# An Antibody Fv Meets a Plasmid Stabilization Protein

Our target today is a bacterial plasmid stabilization protein, and its sequence is: MKIEIRSSLLKDIKKIQKAQKLRLEEVYLSLKECEEIAQIPNIKKLKGFENFYRIRIGDYRLGLAIEDDMVILLHFLHRKDIYKFFP

The binder is an antibody Fv, heavy chain and light chain, each numbered sequentially, and we start from: VH: EVQLLESGPELVRLGASVKVSCKASGYTFTYHDMYWVKQSHGKSLEWIGYIFAGNGGTSYNQKFKGKATLTVDKSSSTAFMHLNSLTSEDSAVYYCARDDLDLFTDHYEYYWGQGTSVTVSS VL: DIVMTQAAPSVPVTPGESVSISCRSSKSFPYRNRLINLYWFLQRPGQSPQLLIYRVSNRYSGVPDRFSGSGSGTAFTLRISKVEAEDVGVYYCMQDTHEPPTFGGGTKLDVK

Modelled complex:
Amino acid sequence: MKIEIRSSLLKDIKKIQKAQKLRLEEVYLSLKECEEIAQIPNIKKLKGFENFYRIRIGDYRLGLAIEDDMVILLHFLHRKDIYKFFP
Amino acid sequence: EVQLLESGPELVRLGASVKVSCKASGYTFTYHDMYWVKQSHGKSLEWIGYIFAGNGGTSYNQKFKGKATLTVDKSSSTAFMHLNSLTSEDSAVYYCARDDLDLFTDHYEYYWGQGTSVTVSS
Amino acid sequence: DIVMTQAAPSVPVTPGESVSISCRSSKSFPYRNRLINLYWFLQRPGQSPQLLIYRVSNRYSGVPDRFSGSGSGTAFTLRISKVEAEDVGVYYCMQDTHEPPTFGGGTKLDVK
Repeated sequence: MKIEIRSSLLKDIKKIQKAQKLRLEEVYLSLKECEEIAQIPNIKKLKGFENFYRIRIGDYRLGLAIEDDMVILLHFLHRKDIYKFFP
Repeated sequence: EVQLLESGPELVRLGASVKVSCKASGYTFTYHDMYWVKQSHGKSLEWIGYIFAGNGGTSYNQKFKGKATLTVDKSSSTAFMHLNSLTSEDSAVYYCARDDLDLFTDHYEYYWGQGTSVTVSS
Repeated sequence: DIVMTQAAPSVPVTPGESVSISCRSSKSFPYRNRLINLYWFLQRPGQSPQLLIYRVSNRYSGVPDRFSGSGSGTAFTLRISKVEAEDVGVYYCMQDTHEPPTFGGGTKLDVK
């Protein structure tokens, strides 16, 4: 799948411990190789939104949108913080 | 410029303790792990453990549990390694090290301190 | 713990020759090569280690292109083409894919 990385995500990951960055990278590579978003483990569609999803990665959440067959990575934050900024 | 400046050489007695410091500059100290590595004379490098400066969380190589204690002082951007109950086997050069993965750009940074020689004498 | 083995403790080389340094892990890394945190460090006499290669094959900033890394599974190689006198030192592989990070025993490059 095609992936766009937004500056909001790049800002989030600067202060994230390396171990969590590595887990995010693993998921990113899986997103690139998958044919359908439903194939990704621990993904959920956000209730009340048509095209926003989150992926659970330990205590962290990857916030993303899907637009015109493009996966847009928006935020990667701790579960306690992500819904202050995402969607 | 990233720098890791370690404390100077230590000559210590059997059974004593020593505290090695590693002062960090040139980056946001609280966003990174600090690694500690032992190099005994004529031997390879051994990973002691690491501490995440943001929350003080530690992980130790099992071999060094009970021997080494890692701490940080956020206000001075300094990491510390305390070694207790010193024996001749603890005589080594001790390094602090820090890496940073710049995700999605394939840039990587890896910095070492200059090393602290610890010599345990009887 | 994953044991990293560098079978050759020393390799003699003449300046201008090419050399390969081997590193073998006790456990296969089944991840994609981008996710294998395998490093090569050089420790020159009297100095701290310095990074040469990260993630199997990526040259660190400022490292000459005569240094290259390769490998997969359990077998990894550092190649130095056209060795120079300044390349003298001990070369260590290190894995940081699985905790704890572990180093190879080192291979001394004995130039001339």

Everything I say about structure and binding is estimated from computed models, and none of it has been tested at the bench.

## Candidate 1

We begin on the light chain with one mutation, Leu35 to Lys. The old leucine sits in CDR-L1, against Glu25 and Leu29 of the target. The sequence containing light Leu35 to Lys is predicted to bind the target more tightly, so it becomes the working design. In the model, Lys35 touches Glu25 and Leu29 only lightly. Its neighbors do more: light Asn33 gains a hydrogen bond to target Ser30, and light Arg34 gains a salt bridge with target Glu26. A likely reason is charge, since a lysine suits a surface rich in glutamates better than a leucine does.

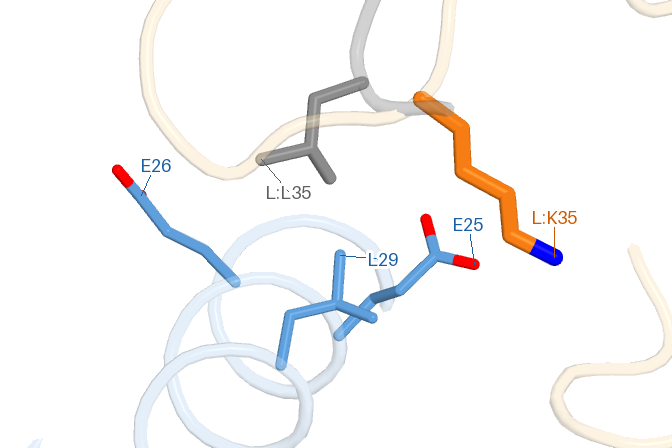
Light Leu35 to Lys near target Glu25, Glu26 and Leu29, with the old side chain in gray, the new one in orange and the target's residues in blue. These views use one predicted model apiece and draw its polar contacts as dashes; the description keeps to bonds found in a majority of the models.

## Candidate 2

Now the heavy chain, with Tyr31 to His in CDR-H1. The tyrosine lies against Lys15 of the target. For binding to the target, heavy Tyr31 to His is predicted to be about neutral, and the working design stays as it is. The histidine rests on the same lysine. Both side chains are flat rings with some polarity, which probably explains why the swap costs so little.

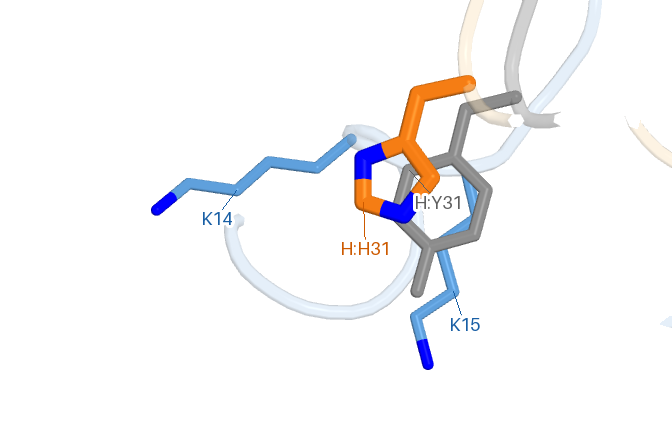
Heavy Tyr31 to His beside target Lys14 and Lys15.

## Candidate 3

Three mutations arrive together here: heavy Tyr31 to Leu, heavy Leu103 to Ser and light Arg32 to Val. Tyr31 covers target Lys15. Leu103, in CDR-H3, nestles among target Ile13, Lys21, Leu24 and Glu25. Light Arg32 only grazes Glu26. The predicted outcome for binding is a steep decline, and we keep the working design. The model finds no reliable placement for this variant, so there are no new contacts to read. My guess is that the small, polar serine fills the greasy spot near Ile13 and Leu24 poorly, but the three changes can't be separated.

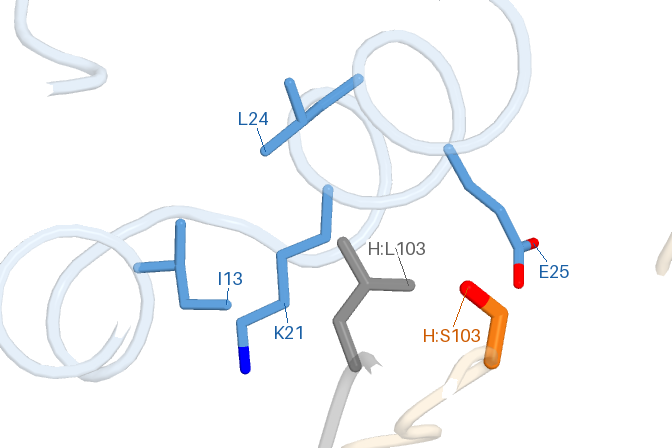
Heavy Leu103 to Ser near target Ile13, Lys21, Leu24 and Glu25, with the variant laid onto the earlier design's pose.

## Candidate 4

Again three: heavy Asp33 to Glu, heavy Asp99 to Met and light Arg34 to Lys. Asp33 contacts target Gln17 and hydrogen-bonds to it. Asp99 holds target Lys18 in a salt bridge, and light Arg34 does the same with target Glu26. This candidate vs. the working design, on predicted binding: advantage to the working design, which stays. Glu33 now reaches Lys18 as well, with a hydrogen bond to its backbone, and light Lys34 keeps the salt bridge to Glu26. Met99, however, only brushes Lys18. Uncharged methionine can't form that salt bridge, a plausible source of the loss. Contacts from heavy Asp100 and Leu101 to Lys21 also disappear, so the blame may be shared.

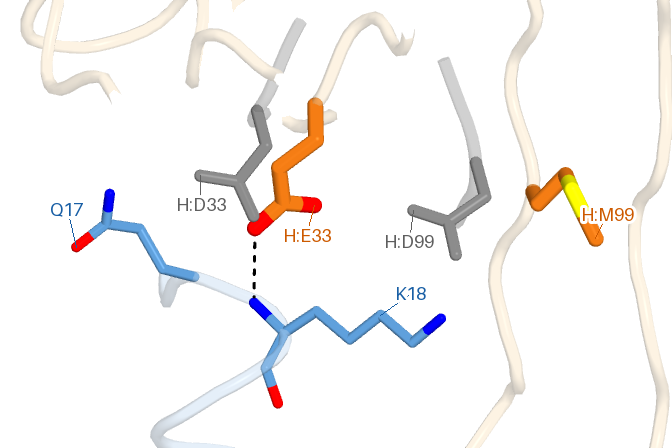
Heavy Asp33 to Glu and heavy Asp99 to Met near target Gln17 and Lys18.

## Candidate 5

Heavy Tyr31 to His returns, this time with light Asn33 to Tyr and light Lys35 to Ile. Tyr31 is still on target Lys15, Asn33 hydrogen-bonds to Ser30, and Lys35 lightly touches Glu25 and Leu29. The sequence containing these three mutations is predicted to bind the target more loosely, and it is set aside. His31 keeps its lysine, Tyr33 moves onto Glu26, and Ile35 sits snugly on Glu25 and Leu29. The histidine alone was about neutral in this same background, so suspicion falls on the light-chain pair. Losing the positive charge at light position 35 may be part of it.

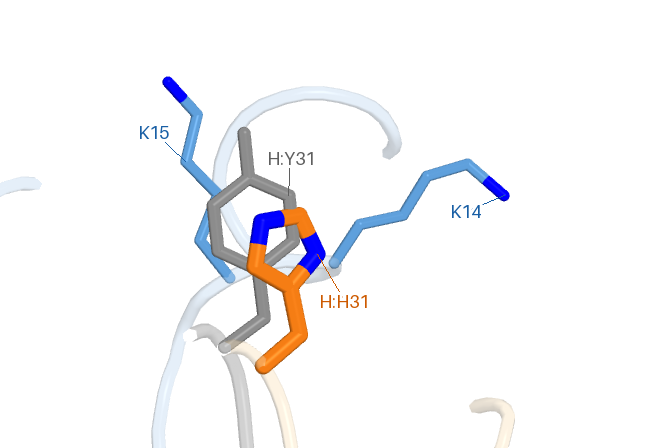
Heavy Tyr31 to His beside target Lys14 and Lys15.

## Candidate 6

Two mutations: heavy Gly57 to Asn, in CDR-H2, and light Asn33 to Phe. Gly57 has no lasting contact with the target, while Asn33 has its hydrogen bond to Ser30. For binding to the target, this pair is predicted to be beneficial, and it becomes the working design. Asn57 still makes no lasting contact. Phe33 lies across target Leu29, Ser30 and Glu33. The larger, greasier ring probably gains by covering Leu29, though nothing here separates it from the asparagine.

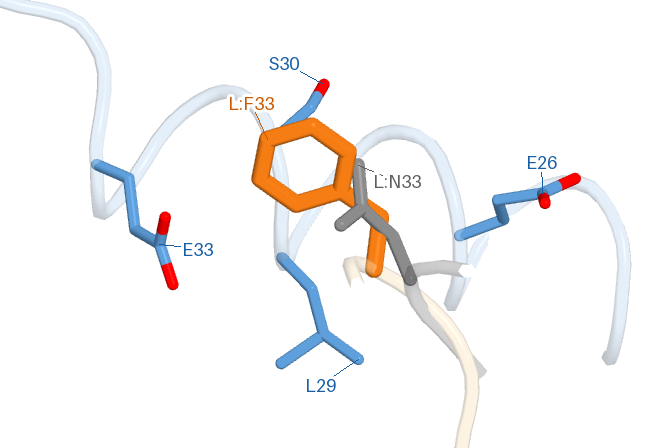
Light Asn33 to Phe near target Glu26, Leu29, Ser30 and Glu33.

## Candidate 7

Next come heavy Asp33 to Leu and light Phe33 to His. The aspartate hydrogen-bonds to target Gln17, and the phenylalanine covers Leu29, Ser30 and Glu33. A change is made at both sites, and the predicted outcome for binding is a large decline, so the working design holds. Once more the model can't place the variant reliably. Leucine can't offer Gln17 a side-chain hydrogen bond, which may matter, but the two effects remain tangled.

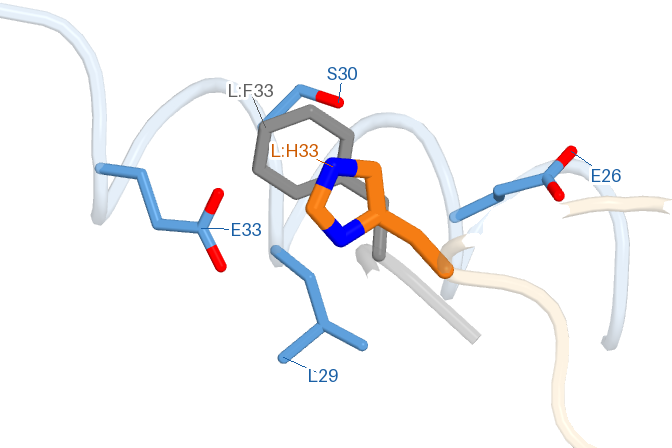
Light Phe33 to His near target Glu26, Leu29, Ser30 and Glu33.

## Candidate 8

Here we have heavy Tyr31 to Leu and light Arg32 to Pro. Tyr31 rests on target Lys15, and Arg32 just reaches Glu33. The pair vs. the working design, on predicted binding: a large advantage to the working design, which we keep. Leu31 still covers Lys15, and Pro32 touches nothing lasting. Those small contact changes don't account for so big a drop. Losing a positive charge near target glutamates is one possible contributor.

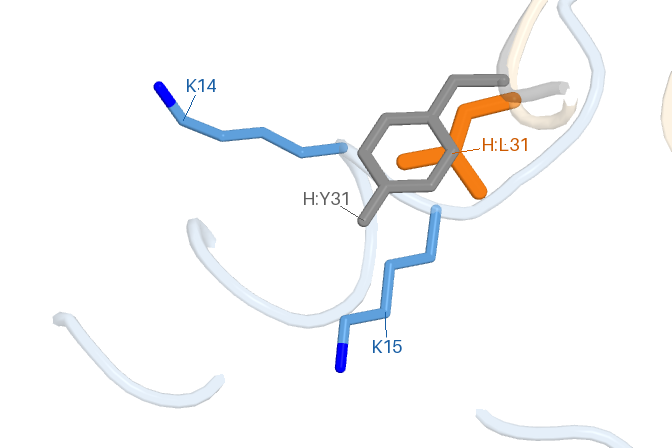
Heavy Tyr31 to Leu beside target Lys14 and Lys15.

## Candidate 9

A single mutation now, heavy Leu103 to Ile. The leucine contacts target Ile13, Lys21, Leu24 and Glu25. The sequence containing it is predicted to bind the target with about unchanged tightness, and the working design stays. Ile103 keeps Lys21, Leu24 and Glu25 but gives up Ile13. Elsewhere, heavy Tyr31 picks up Lys14, while the hydrogen bonds from the Leu101 backbone to Lys21 and from heavy Tyr108 to Lys18 drop out. Leucine and isoleucine are equally greasy and the same size, which fits the small net effect.

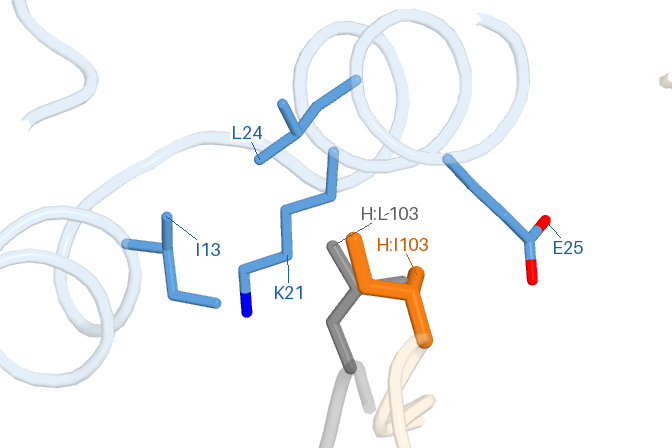
Heavy Leu103 to Ile near target Ile13, Lys21, Leu24 and Glu25.

## Candidate 10

That mutation comes back with company: heavy Asp33 to Glu, heavy Leu101 to Ile and heavy Leu103 to Ile. Asp33 hydrogen-bonds to target Gln17, the backbone of Leu101 hydrogen-bonds to Lys21, and Leu103 has the contacts we just saw. For binding to the target, the trio is predicted to be beneficial, and it is the new working design. Glu33 touches Gln17 and Lys18 and hydrogen-bonds to the Lys18 backbone. Ile101 loses its contact, and Ile103 again keeps all but Ile13. Heavy Phe52 adds Ile16, and heavy Asn57 now hydrogen-bonds to Gln17. Since Ile103 alone was about neutral, the gain probably involves Glu33, whose longer side chain has more reach, but Ile101 can't be ruled out.

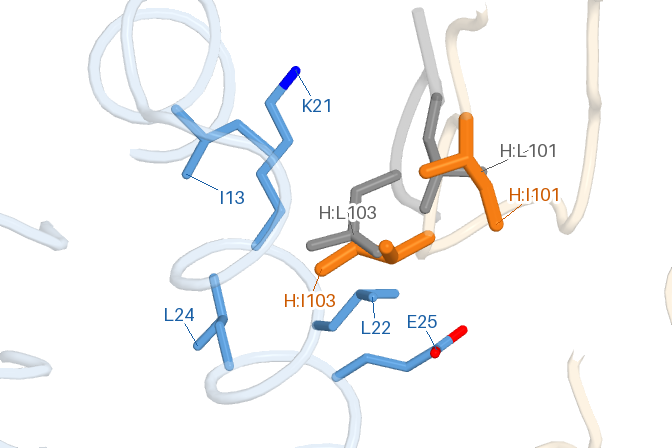
Heavy Leu103 to Ile and heavy Leu101 to Ile near target Ile13, Lys21, Leu22, Leu24 and Glu25.

## Candidate 11

On the light chain, we take Pro30 to Val and Pro101 to Tyr. Neither proline has a lasting contact with the target. A change is made at both, and the predicted outcome for binding is essentially no change, so the working design stays. The new residues don't touch the target either, although light Tyr39 gains a hydrogen bond to Lys18. Distance from the target is the simplest explanation.

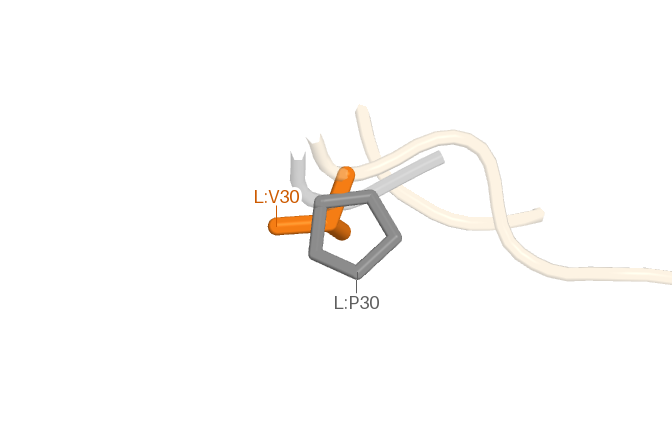
Light Pro30 to Val, with no target residue close enough to be drawn.

## Candidate 12

Heavy Tyr31 changes once more, to Asp. By now the tyrosine lies on both Lys14 and Lys15. Heavy Tyr31 to Asp vs. the working design, on predicted binding: close to a tie, and nothing is carried forward. Asp31 meets the two lysines only lightly. Light Arg32 gains a salt bridge with Glu33, while heavy Tyr108 loses its hydrogen bond to Lys18. Perhaps a negative charge near two lysines makes up for the lost ring.

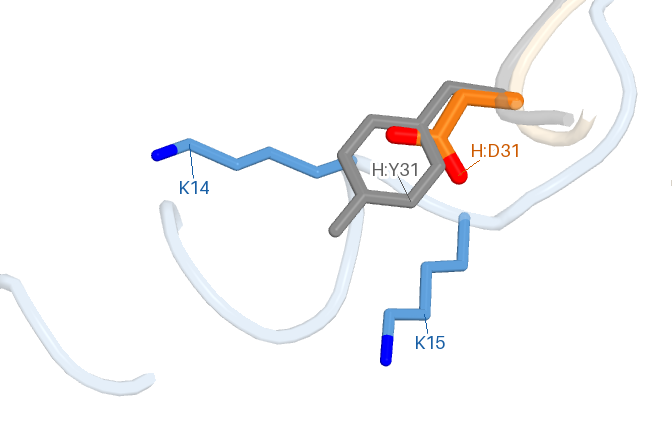
Heavy Tyr31 to Asp beside target Lys14 and Lys15.

## Candidate 13

Three mutations: heavy Asn57 to Tyr, light Phe33 to Lys and light Asp96 to Val. Asn57 hydrogen-bonds to target Gln17, Phe33 covers Leu29, Ser30 and Glu33, and Asp96, in CDR-L3, forms a salt bridge with Lys18. The sequence containing all three is predicted to bind the target more loosely, and we leave it behind. Tyr57 still lies on Gln17, but Lys33 and Val96 have no lasting contacts. Uncharged valine can't pair with Lys18, a likely part of the loss, though not one we can isolate.

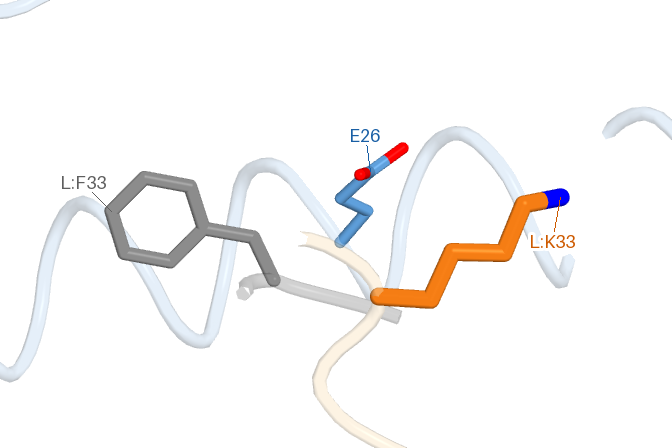
Light Phe33 to Lys near target Glu26, with the old binder laid onto the new pose.

## Candidate 14

One mutation in CDR-H3, heavy Asp100 to Tyr. The aspartate has only a faint contact with target Lys21. For binding to the target, it is predicted to be roughly neutral, and the working design is unchanged. Tyr100 touches Lys21 just as faintly. A residue with so little contact probably has little to lose.

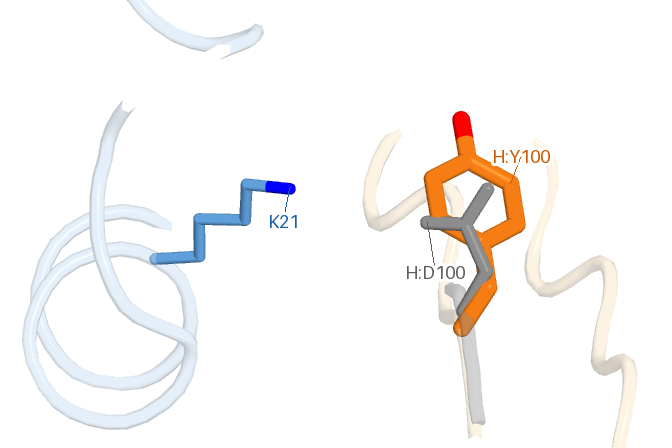
Heavy Asp100 to Tyr near target Lys21.

## Candidate 15

Now heavy Tyr35 to Phe, light Lys35 to Gly and light Asn37 to Asp. Heavy Tyr35 skims target Lys18, light Lys35 lies along Leu29, and light Asn37 skims Leu22. A change is made at all three, and the predicted outcome for binding is a decline, so the working design stands. Heavy Phe35 and light Gly35 have no lasting contact, and Asp37 still skims Leu22. Light Phe33 and Arg34 pick up Glu26 and Glu25, evidently without compensating. Glycine has no side chain to lay on Leu29, which may be the main cost.

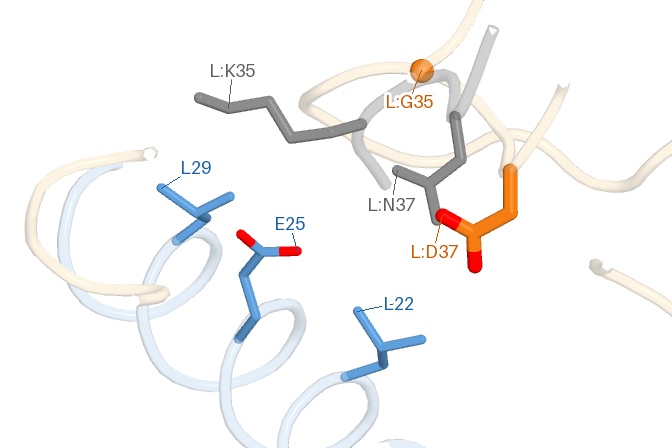
Light Lys35 to Gly and light Asn37 to Asp near target Leu22, Glu25 and Leu29.

## Where we end up

The best design overall is candidate 10, predicted to bind far better than the start. It carries heavy Asp33 to Glu, Gly57 to Asn, Leu101 to Ile and Leu103 to Ile, plus light Asn33 to Phe and Leu35 to Lys: VH: EVQLLESGPELVRLGASVKVSCKASGYTFTYHEMYWVKQSHGKSLEWIGYIFAGNGNTSYNQKFKGKATLTVDKSSSTAFMHLNSLTSEDSAVYYCARDDIDIFTDHYEYYWGQGTSVTVSS VL: DIVMTQAAPSVPVTPGESVSISCRSSKSFPYRFRKINLYWFLQRPGQSPQLLIYRVSNRYSGVPDRFSGSGSGTAFTLRISKVEAEDVGVYYCMQDTHEPPTFGGGTKLDVK

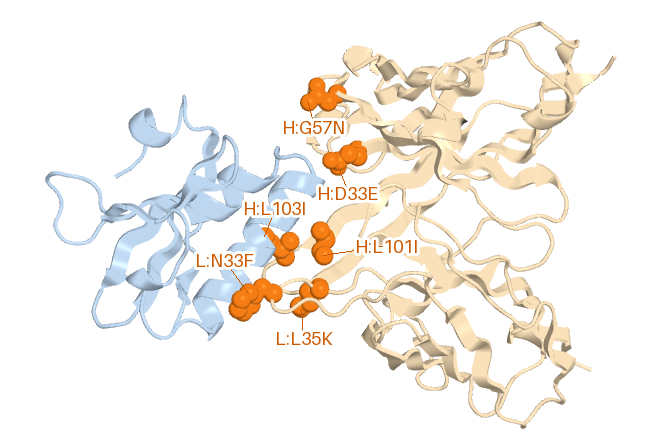
The whole final complex, with the target in pale blue, the binder in pale orange and the side chains that differ from the start as orange spheres.

## What this target wants from a binder

The predictions favor a binder that matches charge around a greasy core. At the target's lysines, they favor acids: heavy Asp99 and light Asp96 at Lys18, with heavy Glu33 bonding to the Lys18 backbone. Replacing any of these with a greasy residue appears only in weaker combinations, so each one's share is uncertain.

On the glutamate side, they favor positive charge. Light Lys35 is the clearest case, helpful alone, while isoleucine and glycine there appear in weaker groups. Light Arg55, never varied, pairs with Glu25. Light Arg32 is best left alone, since both candidates that lose it fall badly, though heavy Tyr31 to Leu accompanies it each time.

For the core, they favor greasy bulk. Heavy 103 accepts leucine or isoleucine, while serine belongs to a failed trio. Heavy Phe104, also never varied, sits among Ile5, Leu9, Leu10, Ile13 and Tyr28. Light 33 looks best as phenylalanine, with tyrosine, histidine and lysine seen only in weaker combinations.

Heavy 31 is forgiving, with tyrosine, histidine and aspartate about equal, and so is heavy 100. What to avoid, then, is stripping charge from the lysine and glutamate contacts, or shrinking the core. One blemish remains in the best model: heavy Asp106 sits close to target Glu25, like charge near like.